Designing a minibinder against TusB

The binder covered a surface of the sulfurtransferase complex subunit TusB where a helix carrying several charged residues lies beside the C-terminal strand. All structures and binding outcomes here were computed, and none was measured.

Target sequence: MILHTLNTAGISDSFRDCLRMAQAGDAILLLGDGVYNAIPGSETALALRDCEAKVMALDTDVAAAGLDQRLGPTLLVDMDGFVGLTEYYPRQMAWY

Starting binder, 64 residues: SEKKIPREKVIDALEKLRNSGAMSENLTIPGDKGEFSEEDLEIIELSVDSEEGKQLFQDLINQL

Computed backbone of the complex, before any changes:
């Protein structure tokens, strides 16, 4: 089980490789500019919807991007939730 | 000493490492590199948790 953190926006090598590596049982946490990937209807959001991993976004980064309440079904986690994810998942991969 | 490894091959090796159960605890993968140098690979190997994992990664990279 791997926690993936994705820090870049748009269809990029990081985005494609993150989704390729992600498997059922993994999670993808969208951080920083990565939260833009979850905008409903975007090419990246469609790919994330089809991904087997659970997709989440850090609430403070969503707010910083001006995307509050605009990410549709994407689960938001707070910083305590982020810390909990890092403790729950034995391995982590940062994509940026 | 000039060996550069295409990003795709490095990701292939990491996927196989993950599937074998030898994946390290924490890895950071830069997004702006189309090729990885031996220095970059050494950094990745420092993130691999076990000697078996390090050897498997090296074997996968060196097979090409």
């Amino acid at each position: 089980m791997i926690l993936h953190t994705l820090n870049t926006a748009g269809i990029s090598d990081s985005f494609r490789d993150c989704l390729r590596m992600a498997q059922a049982g993994d999670a993808i946490l969208l951080l920083g500019d990565g939260v833009y990937n979850a905008i409903p209807g975007s090419e990246t959001a469609l790919a994330l919807r089809d991904c087997e991993a659970k997709v989440m976004a850090l609430d403070t980064d969503v707010a910083a991007a001006g995307l509050d309440q605009r990410l549709g079904p994407t689960l938001l986690v707070d910083m305590d939730g982020f810390v909990g994810l890092t403790e729950y998942y034995p391995r982590q991969m940062a994509w940026y | 000493s000039e060996k550069k490894i295409p990003r795709e091959k490095v990701i292939d090796a990491l996927e196989k490492l993950r599937n074998s159960g030898a994946m390290s605890e924490n890895l950071t993968i830069p997004g702006d590199k189309g090729e990885f140098s031996e220095e970059d690979l050494e950094i990745i190997e420092l993130s691999v948790d076990s000697e078996e994992g390090k050897q498997l990664f090296q074997d996968l990279i060196n097979q090409l």

The binder's first helix lay against target D13, D17, R20 and M21, while its strand paired with the backbone of target Q92, A94 and Y96. Each variant mutated the best design so far, so every mutated position belongs to the binder.

Variant 1 changed E to D at position 15 and I to M at 29. E15 had salt-bridged target R20, and I29 had rested against target M93 and W95. Predicted affinity trailed that of the start. No reliable pose emerged, though aspartate may have been too short or methionine too flexible.

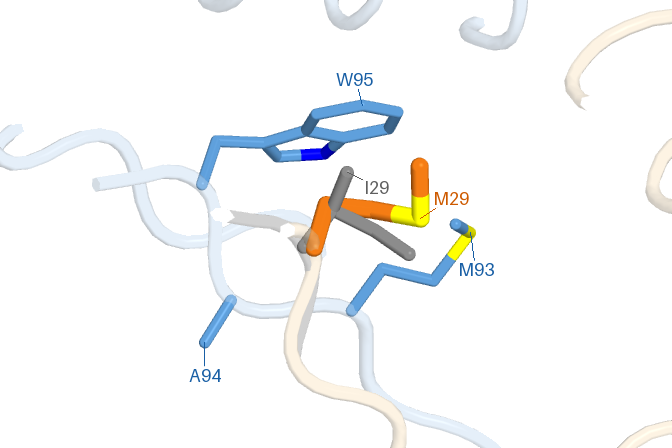
I to M at 29 near target M93 and W95, with the old side chain gray, the new one orange and target residues blue. In every panel, a dashed line is a polar contact in that particular model; the text goes by what most predictions agree on, which may be fewer bonds.

Variant 2 changed N to D at position 19, M to E at 23, L to F at 27 and T to P at 28. N19 had grazed target Q23, M23 and L27 had met target M93, and T28 had touched target A94 and Y96. With these mutations, the binder was expected to bind far less tightly. Its placement was uncertain, and proline may have distorted the pairing strand.

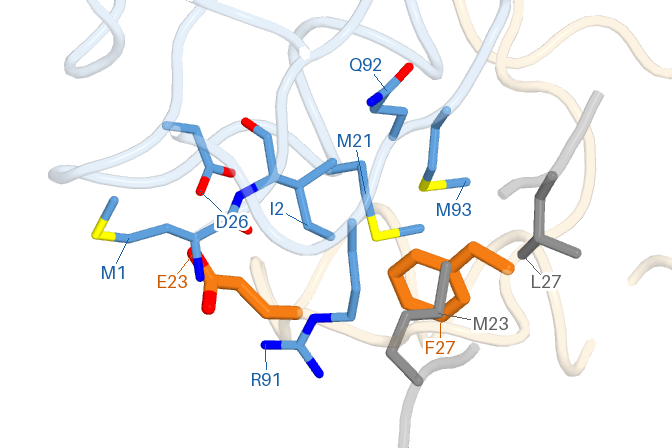
L to F at 27 and M to E at 23, overlaid on the earlier pose, near target R91 and M93.

Variant 3 changed D to V at position 12 and E to R at 25. D12 had salt-bridged target R20, and E25 had paired with the backbone of target Q92. The complex was predicted to be about as tight as before. V12 only brushed target R20, suggesting that bridge was dispensable, while R25 kept the backbone bond.

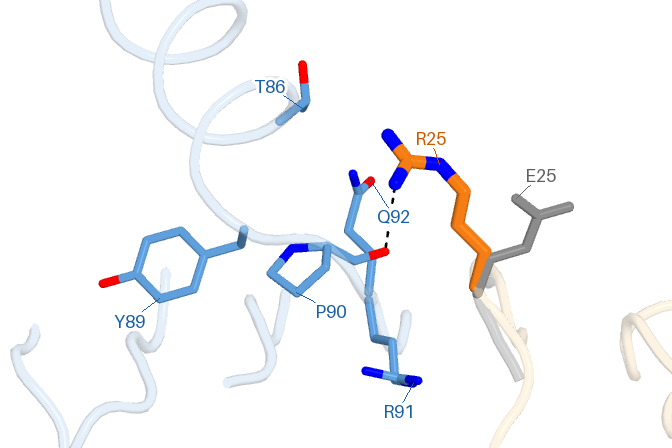
E to R at 25 near target P90, R91 and Q92.

Variant 4 changed D to L at position 12, opposite target R20, and L to A at 27, which had paired with the target strand and touched its M93. Relative to the start, it was predicted to bind about the same. The salt bridge vanished, but A27 kept the old contacts, so a large side chain seemed unnecessary there.

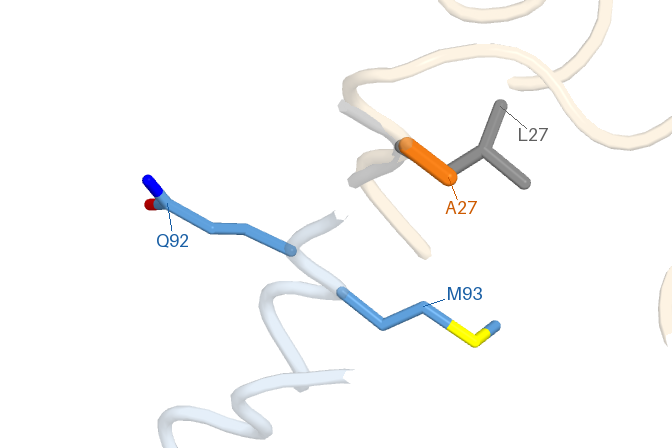
L to A at 27 near target Q92 and M93.

Variant 5 changed I to Y at position 11, R to I at 18, N to H at 26 and I to M at 29. I11 and I29 had both contacted target W95, R18 had salt-bridged target D26, and N26 had skimmed target Q92. Predicted affinity fell far below the start's. No dependable pose formed, perhaps through crowding at 11 or the lost charge at 18.

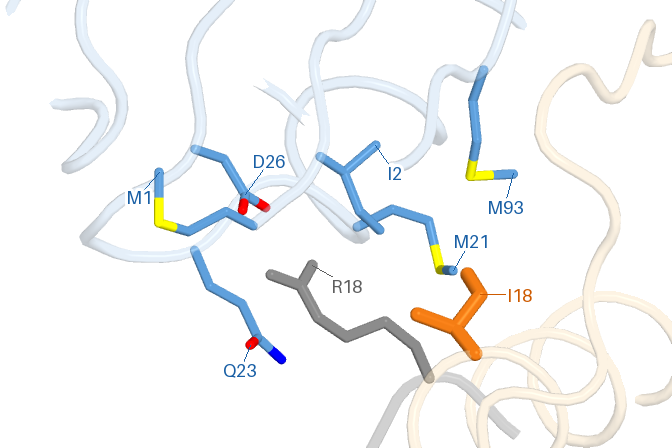
R to I at 18 near target I2, Q23 and D26.

Variant 6 changed I to Y at position 11, D to Q at 12, L to I at 14 and P to I at 30. I11 and D12 had engaged target R20, L14 had grazed target M21 and M93, and P30 had brushed target Y96. The binder was expected to bind much less tightly. Its position was unresolved, with the bulky tyrosine again one suspect.

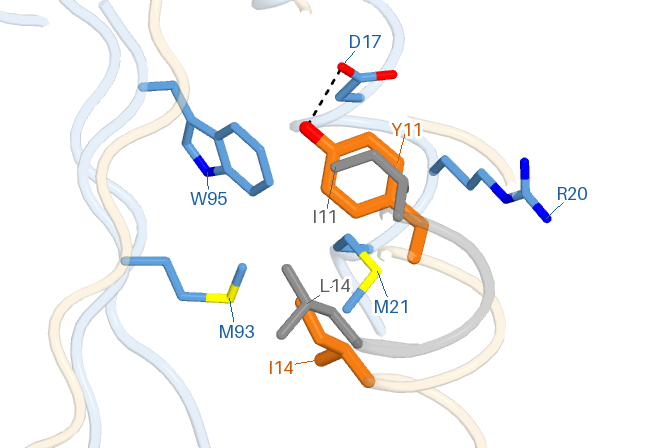
I to Y at 11 and L to I at 14 near target D17, M21 and W95.

Variant 7 changed R to N at position 7, E to F at 15, R to N at 18 and E to W at 25. The first three had salt-bridged target D17, R20 and D26 respectively, and E25 had paired with target Q92. The complex was computed to be looser. Its geometry was uncertain, but removing complementary charges was a plausible cause.

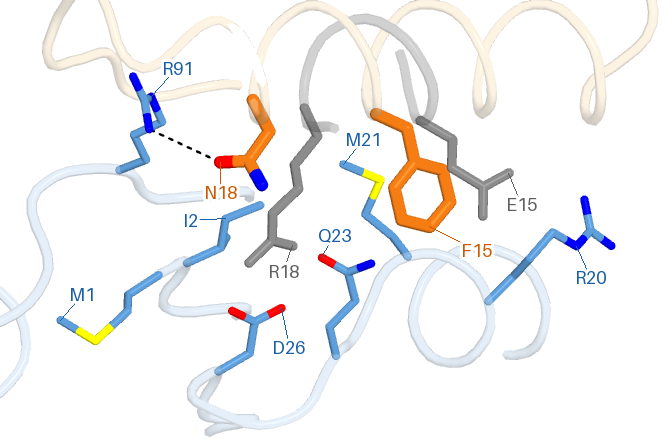
R to N at 18 and E to F at 15 near target R20, M21 and D26.

Variant 8 changed I to R at position 11, D to I at 12, R to H at 18 and T to F at 28. Their target partners had included W95, R20, D26 and Y96 respectively. Relative to the start, it was predicted to bind worse. It could not be placed reliably, though R11 may have repelled target R20.

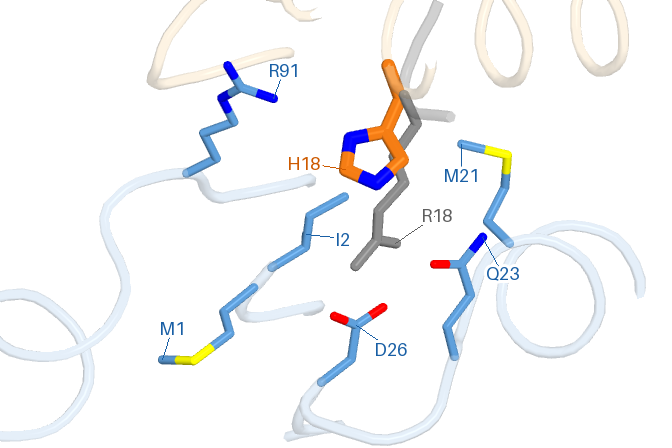
R to H at 18 near target I2, Q23 and D26.

Variant 9 changed E to A at position 15, the partner of target R20 and M21, and E to I at 25, which had paired with target Q92. Predicted affinity roughly equalled the start's. A15 still touched target M21, and binder N26 now bonded to the backbone of target Q92, perhaps offsetting the bonds lost at 15 and 25.

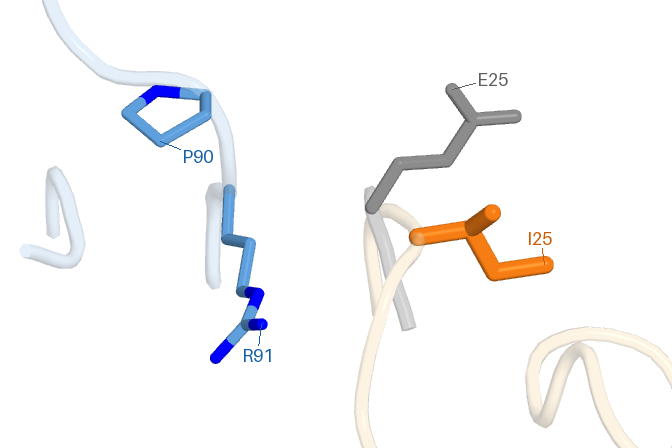
E to I at 25 near target P90 and R91.

Variant 10 changed R to K at position 7, E to R at 8, L to Y at 14 and R to F at 18. R7 and R18 had salt-bridged target D17 and D26, while E8 and L14 had grazed target R20 and M21. The binder was expected to bind less tightly. No clear pose emerged, and a positive charge facing target R20 may have contributed.

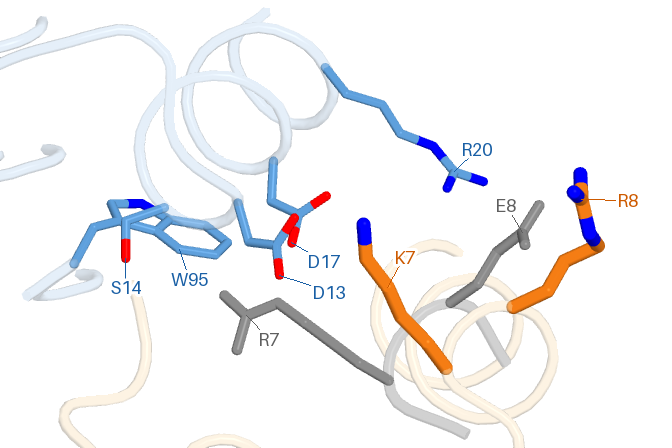
R to K at 7 and E to R at 8, overlaid on the earlier pose, near target D17 and R20.

Variant 11 changed K to R at position 4, D to E at 12, L to K at 14 and E to Y at 25. K4 had lacked a steady partner, while the others had lain by target R20, M21 and Q92 respectively. The complex was predicted to be far looser. Placement was unreliable, possibly because K14 brought charge toward the target's methionines.

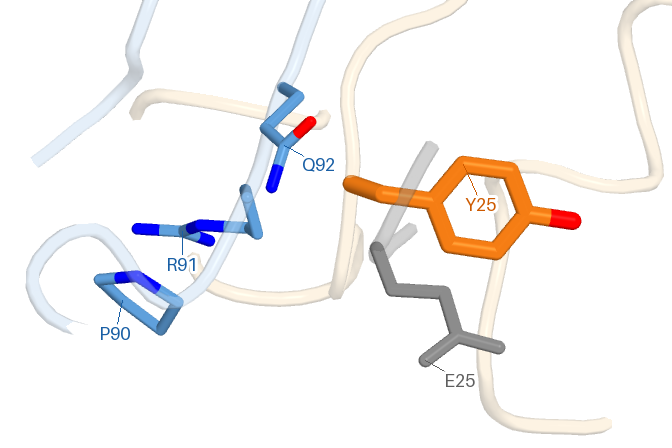
E to Y at 25, overlaid on the earlier pose, near target P90, R91 and Q92.

Variant 12 changed D to E at position 12, E to F at 25, T to V at 28 and I to F at 44. The first three had contacted target R20, Q92 and Y96 respectively, and I44 had made no steady contact. Relative to the start, it was predicted to bind better, and all four mutations were carried forward. F25 nestled against target I2, R91, Q92 and M93 and added a backbone bond to target P90. Binder E8 took over the bridge to target R20 from position 12, V28 touched target Y96, and F44 stayed off the interface. The F25 ring's packing was a plausible source of the gain, although no variant isolated it.

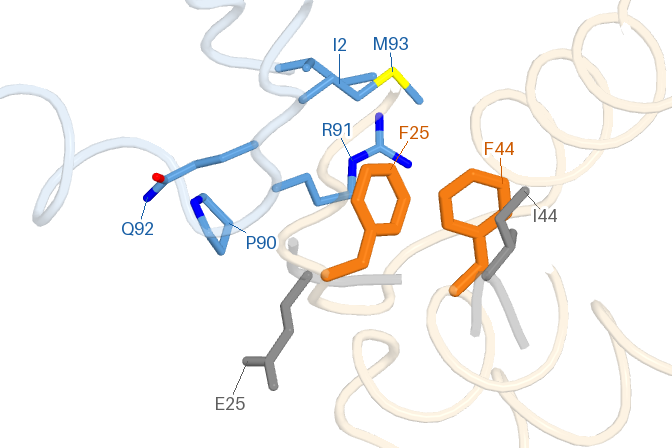
E to F at 25 and I to F at 44, with target I2, R91 and M93.

Variant 13 changed R to M at position 7, R to K at 18, N to Y at 19 and L to R at 27. R7 had salt-bridged target D17, R18 had hydrogen-bonded to target M21 and R91, N19 had grazed target Q23, and L27 had touched target M93. Predicted affinity fell far short of variant 12's. No trustworthy pose emerged, but the lost bridge or a charge beside methionine might have been responsible.

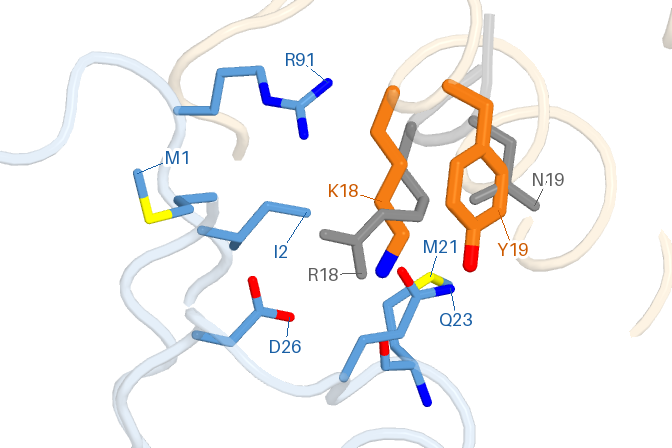
R to K at 18 and N to Y at 19, overlaid on the earlier pose, near target M21 and Q23.

Variant 14 changed P to S at position 6 and M to K at 23, both in loops. P6 had made no lasting contact, and M23 had only brushed target R91. The binder was expected to bind far more tightly, and became the best design so far. S6 remained off the interface, K23 grazed target P90 and R91, and binder L14 settled against target M21 and M93. That hydrophobic packing may have helped, but the contacts did not explain so large a gain.

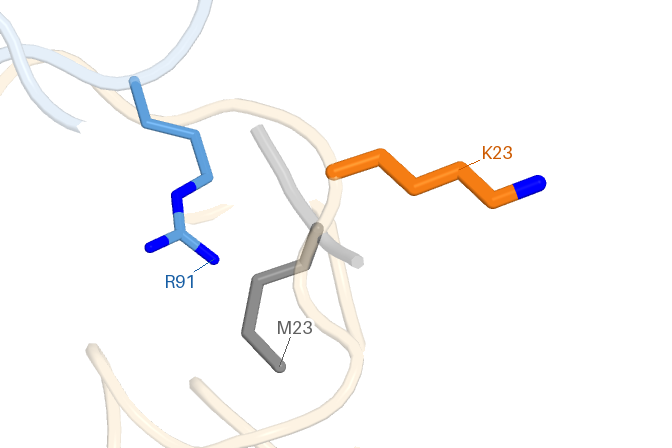
M to K at 23 near target R91.

Variant 15 changed R to H at position 7, which had met target D13 and D17, and K to Y at 23, beside target P90 and R91. The complex was computed to be far looser than with variant 14. H7 made a hydrogen bond to target D17 in place of the salt bridge, binder L14 lost its packing, and F25 lost its bond to target P90. Either mutation could have shifted how the binder sat.

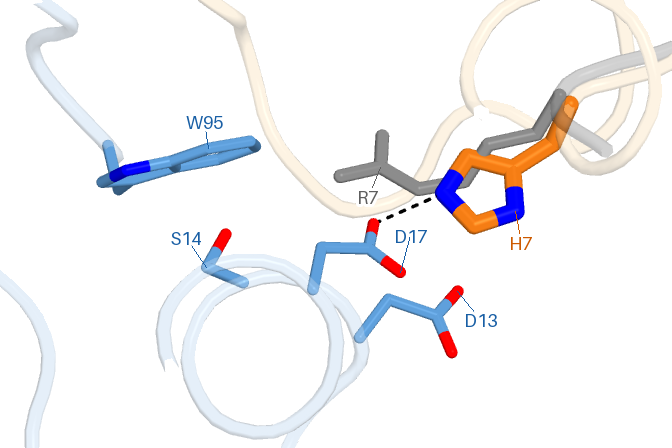
R to H at 7 near target D13 and D17.

Variant 16 changed E to Q at position 15, which had salt-bridged target R20, and I to D at 29, which had covered target M93 and W95. Relative to variant 14, it was predicted to bind far worse. Q15 lost the bridge, while D29 hydrogen-bonded to target S14 but let go of target M93 and Y96. Since variant 9 had tolerated losing that bridge, charge on the hydrophobic patch seemed the likelier cause.

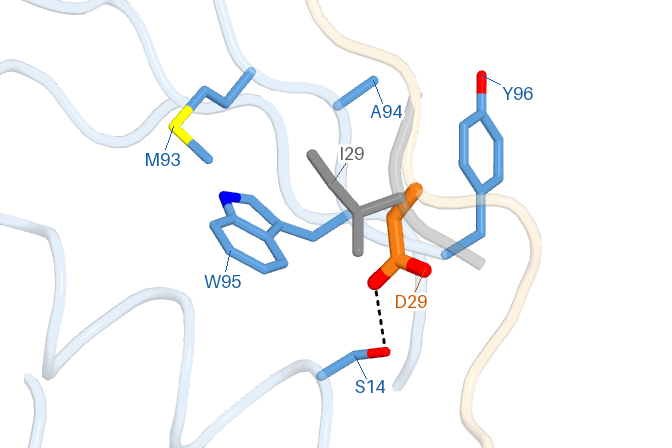
I to D at 29 near target S14, M93 and W95.

Variant 17 changed I to E at position 11, L to F at 14, E to W at 15 and F to W at 25. I11 had rested on target D17, R20 and W95, E15 had bridged target R20, and L14 and F25 had shared target M93. Predicted affinity lagged far behind variant 14's. E11 salt-bridged target R20 but left target W95 and sat near target D17, probably repelling it. F14 reached target I2 and W15 met target Q23, but W25 lost target M93, and the salt bridges from binder positions 8 and 15 disappeared.

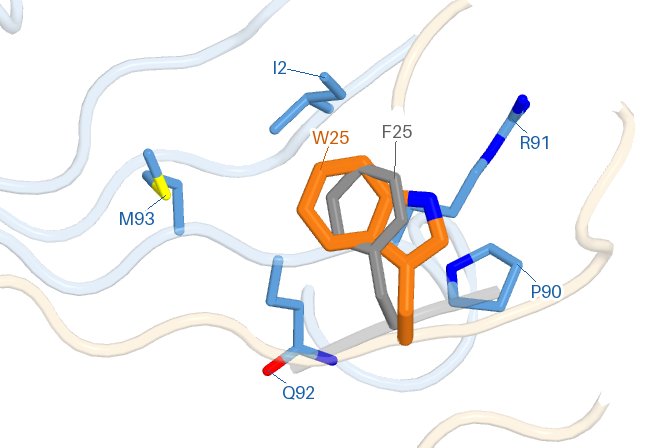
F to W at 25 near target I2, R91 and M93.

The overall best was variant 14, predicted to bind far better than the start, with a confidently modelled interface. It carried S6, E12, K23, F25, V28 and F44.

Final sequence: SEKKISREKVIEALEKLRNSGAKSFNLVIPGDKGEFSEEDLEIFELSVDSEEGKQLFQDLINQL

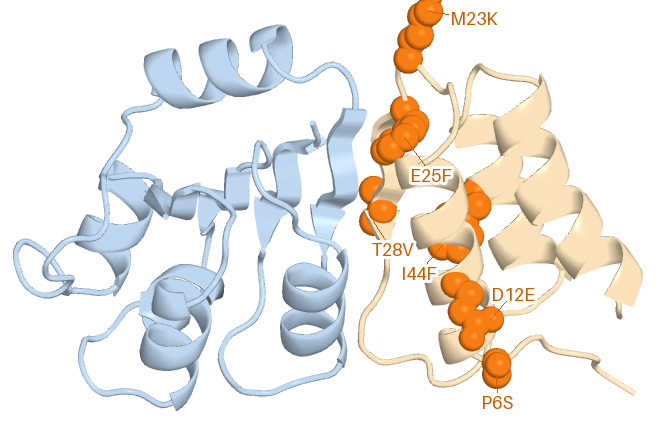
The final complex, with the target pale blue, the binder pale orange and side chains that differ from the start as orange spheres.

The predictions favored a binder whose positions 25, 27, 29 and 31 paired with the backbone of TusB's C-terminal stretch. They favored hydrophobic I11, L14, F25 and I29 over the patch formed by target I2, M21, M93 and W95. Around it, binder R7 matched target D17, E8 and E15 faced target R20, and R18 bonded to the backbone of target M21. S6 and K23 were favored as a pair, while position 12 tolerated several side chains, and 15 and 27 accepted alanine. Mostly from combined mutations, the predictions argued against charge at 11, 14 or 29, aromatic bulk at 11 or 14, proline in the strand, and replacing R7 or R18.